User: The target is bile acid 7-alpha dehydratase from Actinomycetes, and the binder is a nanobody.

Target sequence: MDLAAIEDVRRLKYRYFRTLDLKLWDEFADTLAEDAVGRYGTHALGEPLVFEGRAAITEFMRANLGPAIVTVHIAHHPEITVDGDTATGSWAFEDTVIATEFGALIRGAGYYSDRYRRDADGNWRIVETGYRRIYESSQSLADTPSFALLSNMWATPTGQ

Starting nanobody: EVQLVESGGGLVQAGGSLRLSCAASGFTYSIIGATWYRQAPGKEREWVAAINLIGFKSYADSVKGRFTISRDNSKNTVYLQMNSLKPEDTAVYYCNVKQSSRTGGRYDYWGQGTQVTVSS

Modelled complex:
């Protein structure tokens, strides 16, 4: 059991979610191998969307995660297997998405199934990532008027 | 009763634009997503663009930068703005709308399609 490699893979996945949630797109892209494949699916679309390459994954996220979309992703209790310069990981996760312009609060949880590779520079990177949700739910903000989003770090102040 | 009505198709010269609409009525449950497909004569139906309930959009490589999907929840209508049209965009365009019950049942509905013809 290579505990150092396991810890490196844990930190990689944490950085993937942190940079995604904080919209740090250069750092987010660096968590992915250049040839990474991402499978991102929701109940809303039926089948997962498949993106081939670091650039395609990053552009998809950047294009859709603008300032009006607030996300927090939490990863839990991974099961990681390391074999030399490759690894696999299973992660429980949960997320909260607040889409202010579309009036929706999304909550969900599921499992990621990832593959990792240690590149020639010595850094571990994601080469495959995808998830299956156990559940995904939507709550209308119009139907819950007592809900108040008291802060949003990307909100643009509007004058009165 | 659930109905989907596509409109906005027609004949257009290459380089032109069209805006397709998919108006949904009679839905009892929340609309969670919509997808445009197209089918050219003699070819398999292909996926074109999708939008979910929070406005996440995705596109087939062949249409990126030229087509834009959008939705207006107040009108229960999904749009496909098609710019810089090419003869290879000629097809019947279909709208697919996904609905979810409050207990997680998923339902798919299809429109009858609208013809788009792009002349050179």
């Amino acid at each position: 059991m290579d505990l150092a490699a396991i810890e490196d893979v844990r930190r990689l996945k944490y950085r993937y979610f942190r940079t995604l949630d904080l919209k740090l797109w250069d750092e987010f892209a660096d968590t992915l191998a250049e040839d990474a494949v991402g499978r991102y699916g929701t109940h809303a679309l039926g089948e997962p969307l498949v993106f081939e390459g670091r650039a395609a994954i990053t552009e998809f996220m950047r294009a859709n995660l603008g300032p009006a979309i607030v996300t927090v992703h939490i990863a839990h209790h991974p099961e990681i297997t390391v074999d030399g310069d490759t690894a696999t990981g299973s992660w429980a996760f949960e997320d909260t998405v607040i889409a202010t312009e579309f009036g929706a609060l999304i909550r969900g949880a599921g499992y990621y199934s990832d593959r990792y590779r240690r590149d020639a520079d010595g850094n571990w990177r994601i080469v495959e990532t995808g998830y299956r949700r156990i559940y995904e739910s939507s709550q209308s903000l119009a139907d819950t008027p007592s809900f108040a989003l008291l802060s949003n770090m990307w909100a643009t102040p509007t004058g009165q | 009763e659930v109905q989907l009505v596509e409109s906005g198709g027609g004949l257009v010269q290459a380089g032109g634009s069209l805006r397709l609409s998919c108006a949904a009525s009679g839905f009892t449950y929340s609309i969670i997503g919509a997808t445009w497909y197209r089918q050219a004569p003699g070819k398999e139906r292909e996926w074109v663009a999708a939008i979910n309930l929070i406005g996440f959009k995705s596109y087939a490589d062949s249409v990126k930068g030229r087509f834009t999907i959008s939705r207006d929840n107040s009108k229960n209508t999904v749009y496909l703005q098609m710019n810089s049209l090419k003869p290879e965009d000629t097809a019947v365009y279909y709208c697919n709308v996904k609905q979810s019950s409050r207990t997680g049942g998923r339902y798919d509905y299809w429109g009858q399609g609208t013809q788009v013809t792009v002349s050179s």

What is the site like?

Expert: It combines a target loop, T42 to G46, with a largely nonpolar surface that includes L49, F60, N64, L65, I69, V97, A99, F102 and I106. The nanobody's CDR2 lies on that surface, while CDR1 and CDR3 meet the loop. Numbering is sequential along each chain, without an antibody scheme. All structures and outcomes here come from a prediction model rather than from measurement.

User: What does the first trial, I51L/S100Q in the nanobody, do?

Expert: Neither I51 nor S100 steadily contacts the target. The pair gives a large predicted loss against the start. The nanobody adopts a different pose, with Q100 against target F51 and F60, and L51 grazing F102. Either substitution could be responsible.

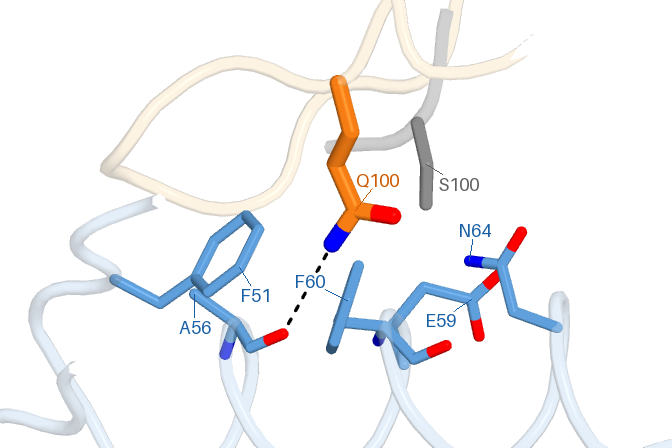
S100Q near target F51, F60 and N64, with the old binder laid onto the new pose, the old side chain gray, the new one orange and target residues blue. Here and below, any dashes link polar atoms that lie close in one sampled model; only those that persist from model to model count as bonds in the text.

User: What about I51A/L53M?

Expert: I51 has no steady contact, and L53 rests on target I106. Predicted affinity falls sharply. The pose shifts, M53 reaches target I106 and S138, and A51 brushes L45. Position 51 may support CDR2 from within, but it is not changed alone.

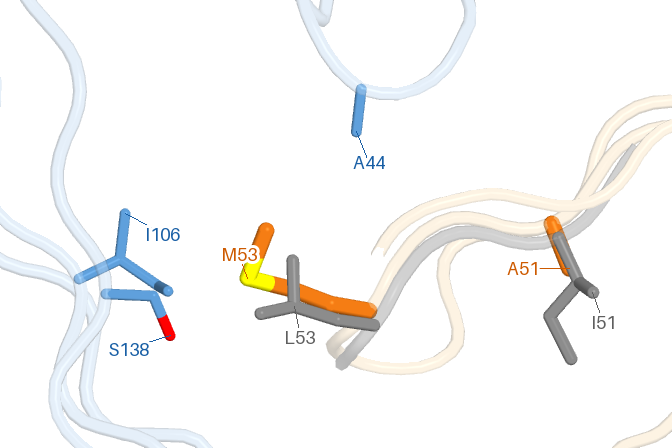
I51A/L53M with target A44, I106 and S138.

User: How does K98R fare?

Expert: K98, in CDR3, leans on target L45. The substitution is computed to be favorable, and this becomes the best design so far. R98 lies against target A44 and hydrogen-bonds to the L45 backbone. Nanobody T35 also gains a bond to the A44 backbone, while W47 and A50 close on L45. Arginine's broad, hydrogen-donating tip probably helps seat the loop.

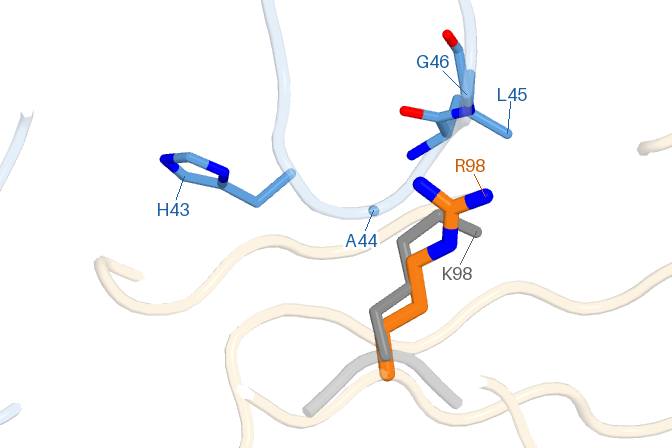
K98R beside target H43, A44, L45 and G46.

User: With R98 carried forward, what does N52S do?

Expert: N52 only skims target T42 and A44. The variant is far inferior by the score, and no reliable pose emerges. Such light contacts don't explain this; asparagine may help hold CDR2 in shape.

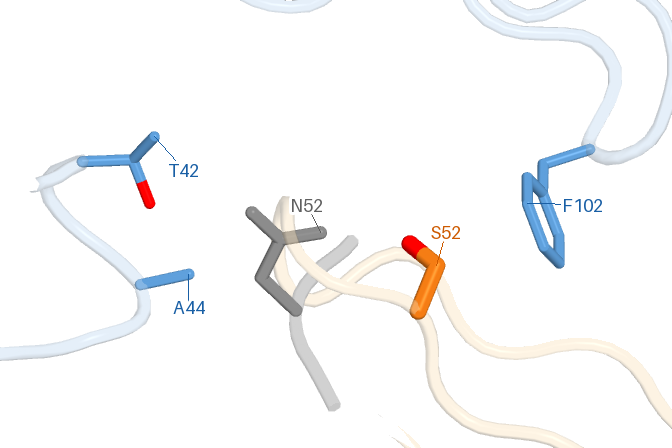
N52S with target T42, A44 and F102.

User: And L53H?

Expert: L53 sits against target I106. Histidine is predicted to be strongly deleterious. It keeps that contact and hydrogen-bonds to target E136, but nanobody W47 loses target L49. A polar ring may fit here less well than leucine, despite the added bond.

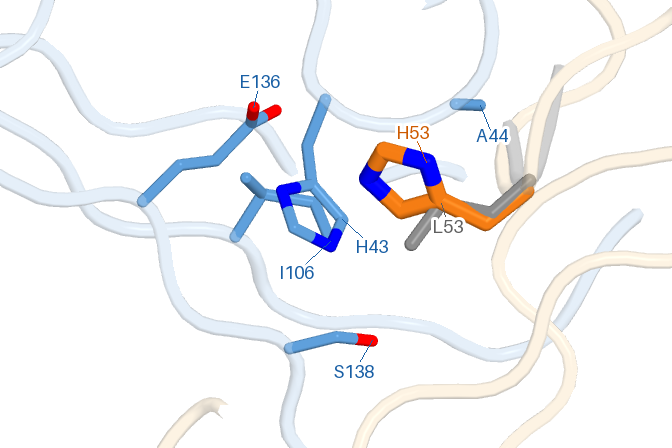
L53H among target H43, A44, I106, E136 and S138.

User: What happens with S30I?

Expert: S30, in CDR1, makes no lasting target contact. The result is a predicted loss. I30 makes none either, yet nanobody T35 loses its bond to target A44, and W47 leaves L45 and L49. The effect seems indirect, perhaps through the shape of CDR1.

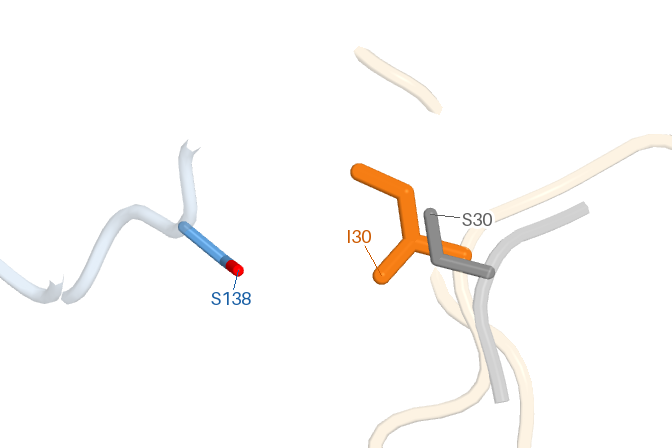
S30I, shown with target S138.

User: What about L53N/R106L?

Expert: L53 contacts target I106, and nanobody R106 now only grazes target H43. Together the substitutions are computed to be highly unfavorable. N53 trades I106 for a hydrogen bond to target S138, and L106 still grazes H43. Nanobody I54 gains target V97, but R98 loses its bond to L45. The lost packing and backbone bond may outweigh the additions.

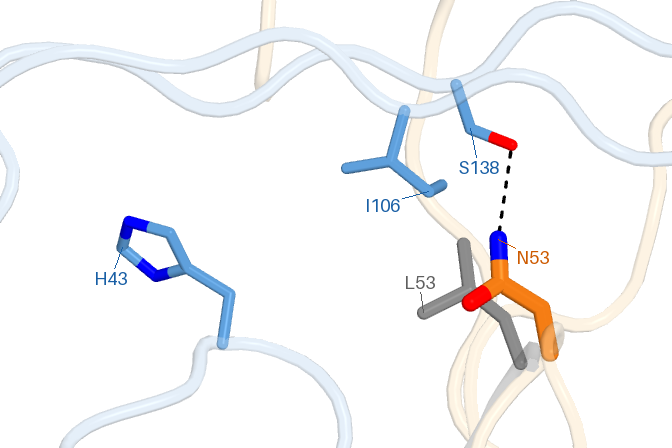
L53N with target H43, I106 and S138.

User: How does F56N do?

Expert: F56 nestles against target N64, L65 and I69. Predicted affinity drops steeply, and the model settles on no trustworthy pose. A small polar amide presumably cannot cover this patch as the aromatic ring does.

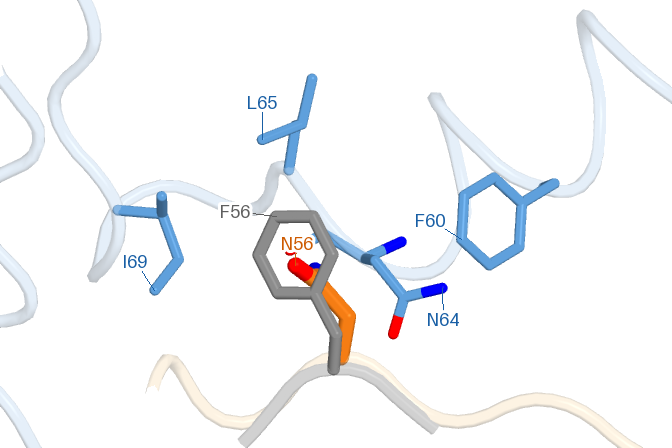
F56N laid onto the earlier design's pose, near target F60, N64, L65 and I69.

User: And R98D?

Expert: R98 contacts target A44 and bonds to the L45 backbone. Aspartate brings a large predicted loss. It keeps A44 but not the bond, while nanobody I32 loses target H43 and W47 loses L45. Aspartate is short and normally cannot donate a hydrogen bond to a backbone carbonyl, which may loosen the hold on the loop.

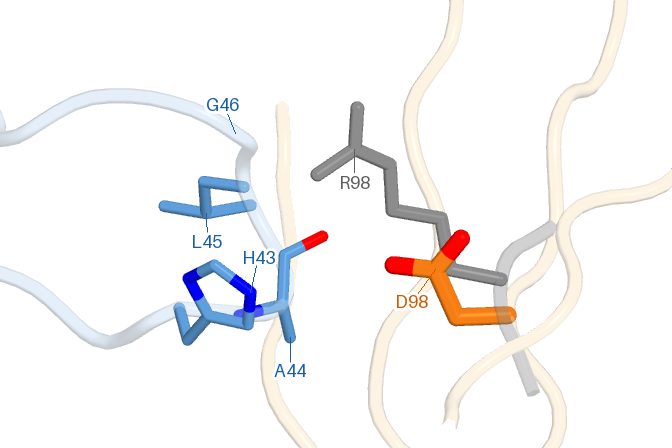
R98D beside target H43, A44, L45 and G46.

User: What does R98N do?

Expert: It replaces the same arginine, with its A44 contact and L45 bond. The variant is inferior by the score, though less severely than R98D. N98 only brushes target H43 and A44, while nanobody R106 settles against H43. Asparagine can donate hydrogen bonds but probably lacks the reach.

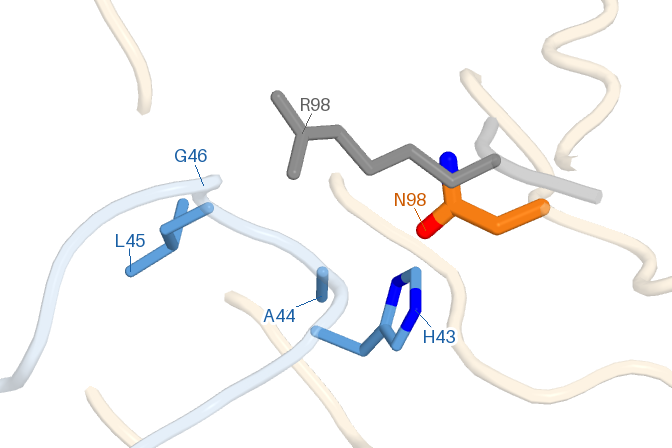
R98N beside target H43, A44, L45 and G46.

User: What about I54L?

Expert: I54 rests on target A99 and I106. Leucine is predicted to be deleterious, although it keeps both contacts and adds target V97. The contacts don't account for this; isoleucine's branching may suit the surface or the CDR2 turn better.

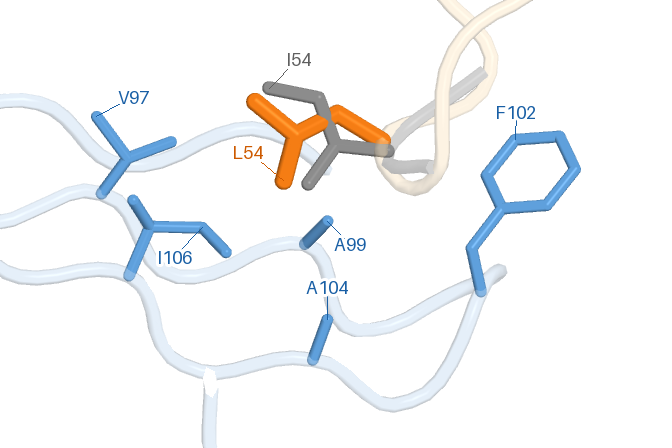
I54L among target V97, A99, F102, A104 and I106.

User: And G33M/R106I?

Expert: G33 lightly touches target A44, as nanobody R106 does target H43. Predicted affinity falls. M33 and nanobody I32 both meet target L45, and the new isoleucine grazes A44. However, I32 loses H43, T35 its bond to A44, and W47 its contact with L45. Methionine may crowd the loop, though the two substitutions cannot be separated.

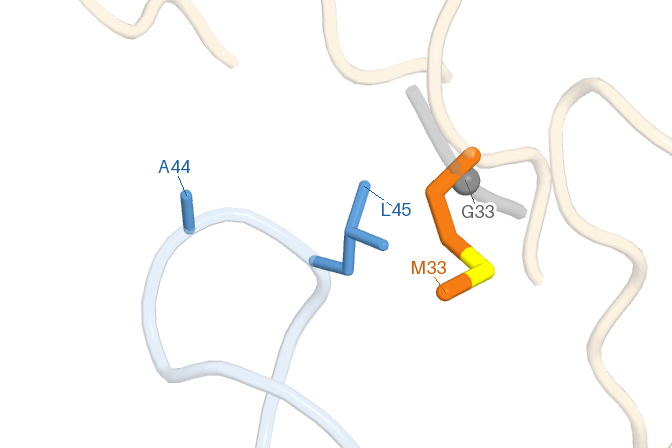
G33M with target A44 and L45.

User: What comes of S58A/G105N?

Expert: S58 lies against target L49, and G105 has no steady contact. The pair gives a predicted gain and becomes the best design so far, retaining R98. A58 stays on L49, and N105 makes no steady contact. Alanine may suit the nonpolar leucine better, or asparagine may steady CDR3, but neither can be credited alone.

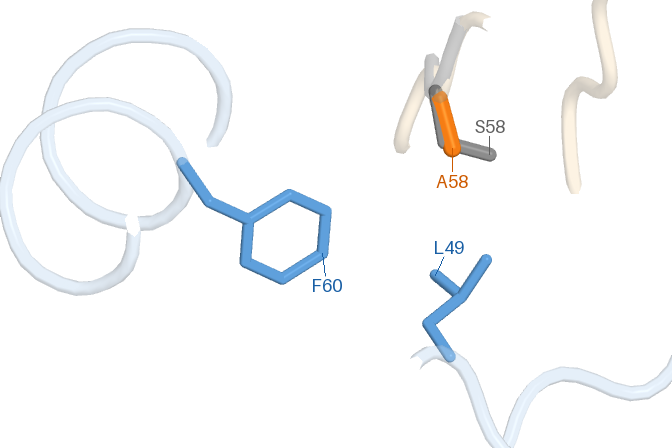
S58A near target L49 and F60.

User: What does L53N/R106L do on this new background?

Expert: L53 still rests on target I106, and here nanobody R106 hydrogen-bonds to target H43. The pair is computed to be unfavorable. N53 again bonds to target S138, L106 has no steady contact, and R98 loses its hold on A44 and L45. The grip on both the nonpolar surface and the loop appears to suffer.

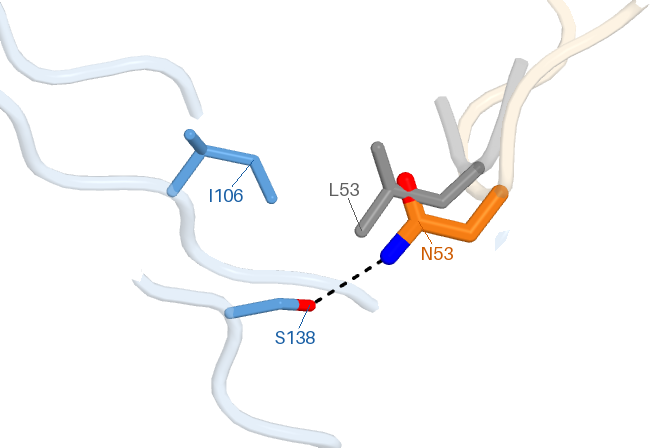
L53N with target I106 and S138.

User: And L53N alone?

Expert: This replaces only the leucine on target I106, and it is inferior by the score. N53 bonds to target S138, and nanobody R106 leans on H43, but R98 no longer packs against L45. So L53N suffices for a predicted loss, suggesting that the polar bond is a poor exchange for leucine's fit.

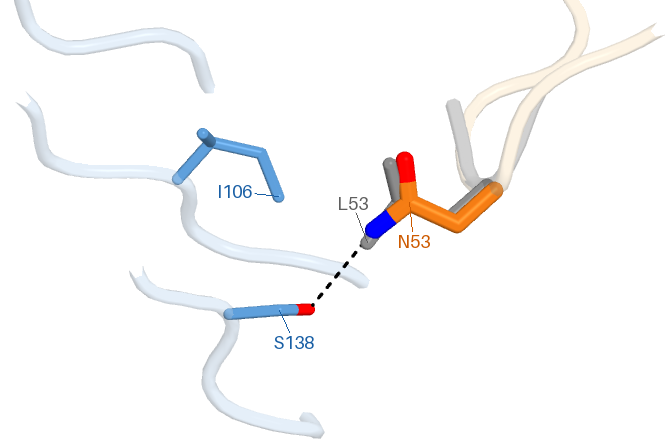
L53N on its own, with target I106 and S138.

User: How does A34M/N52S fare?

Expert: A34 skims target A44, and N52 skims target T42. The combination is predicted to be severely deleterious, leaving no dependable pose. N52S did the same alone on the earlier background, so little can be concluded about methionine.

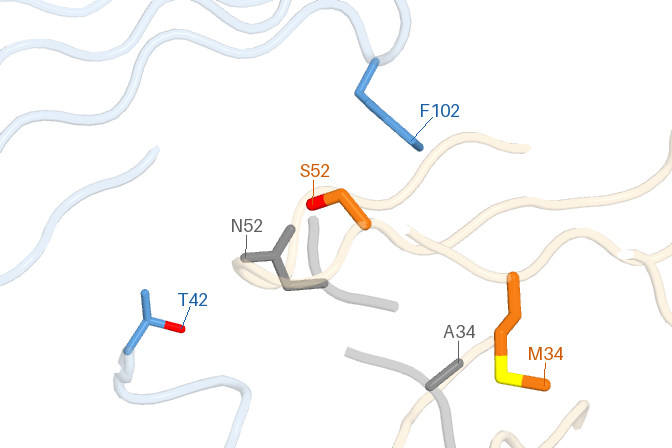
A34M/N52S with target T42 and F102.

User: What about F56G/K57E?

Expert: F56 covers target N64, L65 and I69, while the K57 backbone hydrogen-bonds to N64. Predicted affinity falls a long way. E57 keeps the backbone bond, but G56 hardly reaches N64. Nanobody L53 gains target H43, while I32 and R106 lose their contacts with it. Removing the ring is a likely cause, given F56N, though the charge reversal may contribute.

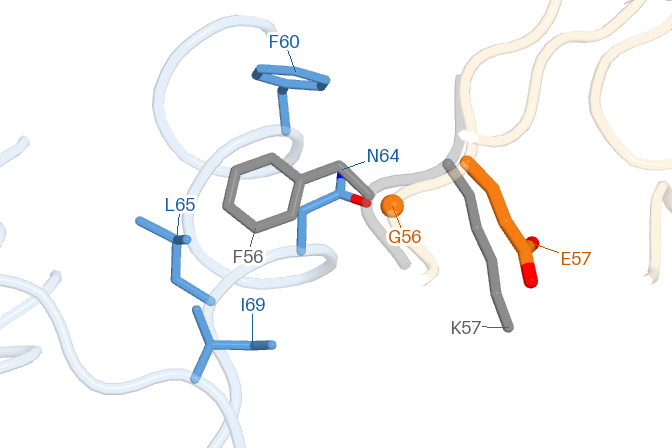
F56G/K57E near target F60, N64, L65 and I69.

User: And I54V/F56L?

Expert: I54 contacts target A99 and I106, and F56 contacts target N64, L65 and I69. The outcome is a predicted loss. V54 keeps its partners, whereas L56 meets target F60 and N64 but leaves L65 and I69. Leucine may replace the ring only partly, and the smaller valine may also cost something.

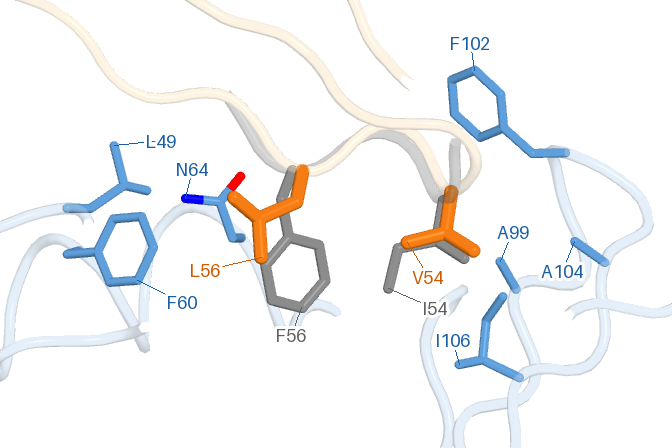
I54V/F56L among target L49, F60, N64, A99, F102, A104 and I106.

User: Which design is best overall?

Expert: The one carrying S58A/K98R/G105N. It is far superior to the start by the score, and its interface is predicted with confidence.

Final nanobody: EVQLVESGGGLVQAGGSLRLSCAASGFTYSIIGATWYRQAPGKEREWVAAINLIGFKAYADSVKGRFTISRDNSKNTVYLQMNSLKPEDTAVYYCNVRQSSRTGNRYDYWGQGTQVTVSS

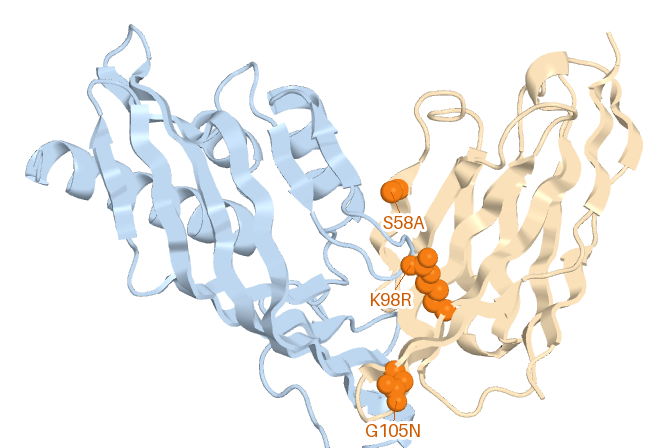
The whole final complex, with the target pale blue, the binder pale orange and side chains that differ from the start as orange spheres.

User: What does this target want from a binder?

Expert: The predictions favor a close hold on the target's H43 to L45 loop. At nanobody position 98 they favor arginine, long enough to pack on A44 and L45 and bond to the H43 and L45 backbone. Nanobody T35 bonds to the A44 backbone, W47 and A50 supply nonpolar contact with L45, and I32 and R106 meet H43.

On the neighboring surface they favor well-fitted hydrophobic side chains from CDR2: leucine at 53 against target I106, isoleucine at 54 against A99 and I106, and phenylalanine at 56 against N64, L65 and I69. The nanobody's K57 backbone bonds to target N64, its framework R71 lies on target F102, and A58, favored together with N105, joins W47 on target L49.

They disfavor polar replacements at nanobody 53, smaller residues at 56, and short or acidic ones at 98. They also favor keeping S30 and N52, and possibly I51, although these hardly contact the target. An added contact or hydrogen bond is not enough for a predicted gain, especially when the hold on the loop is disturbed.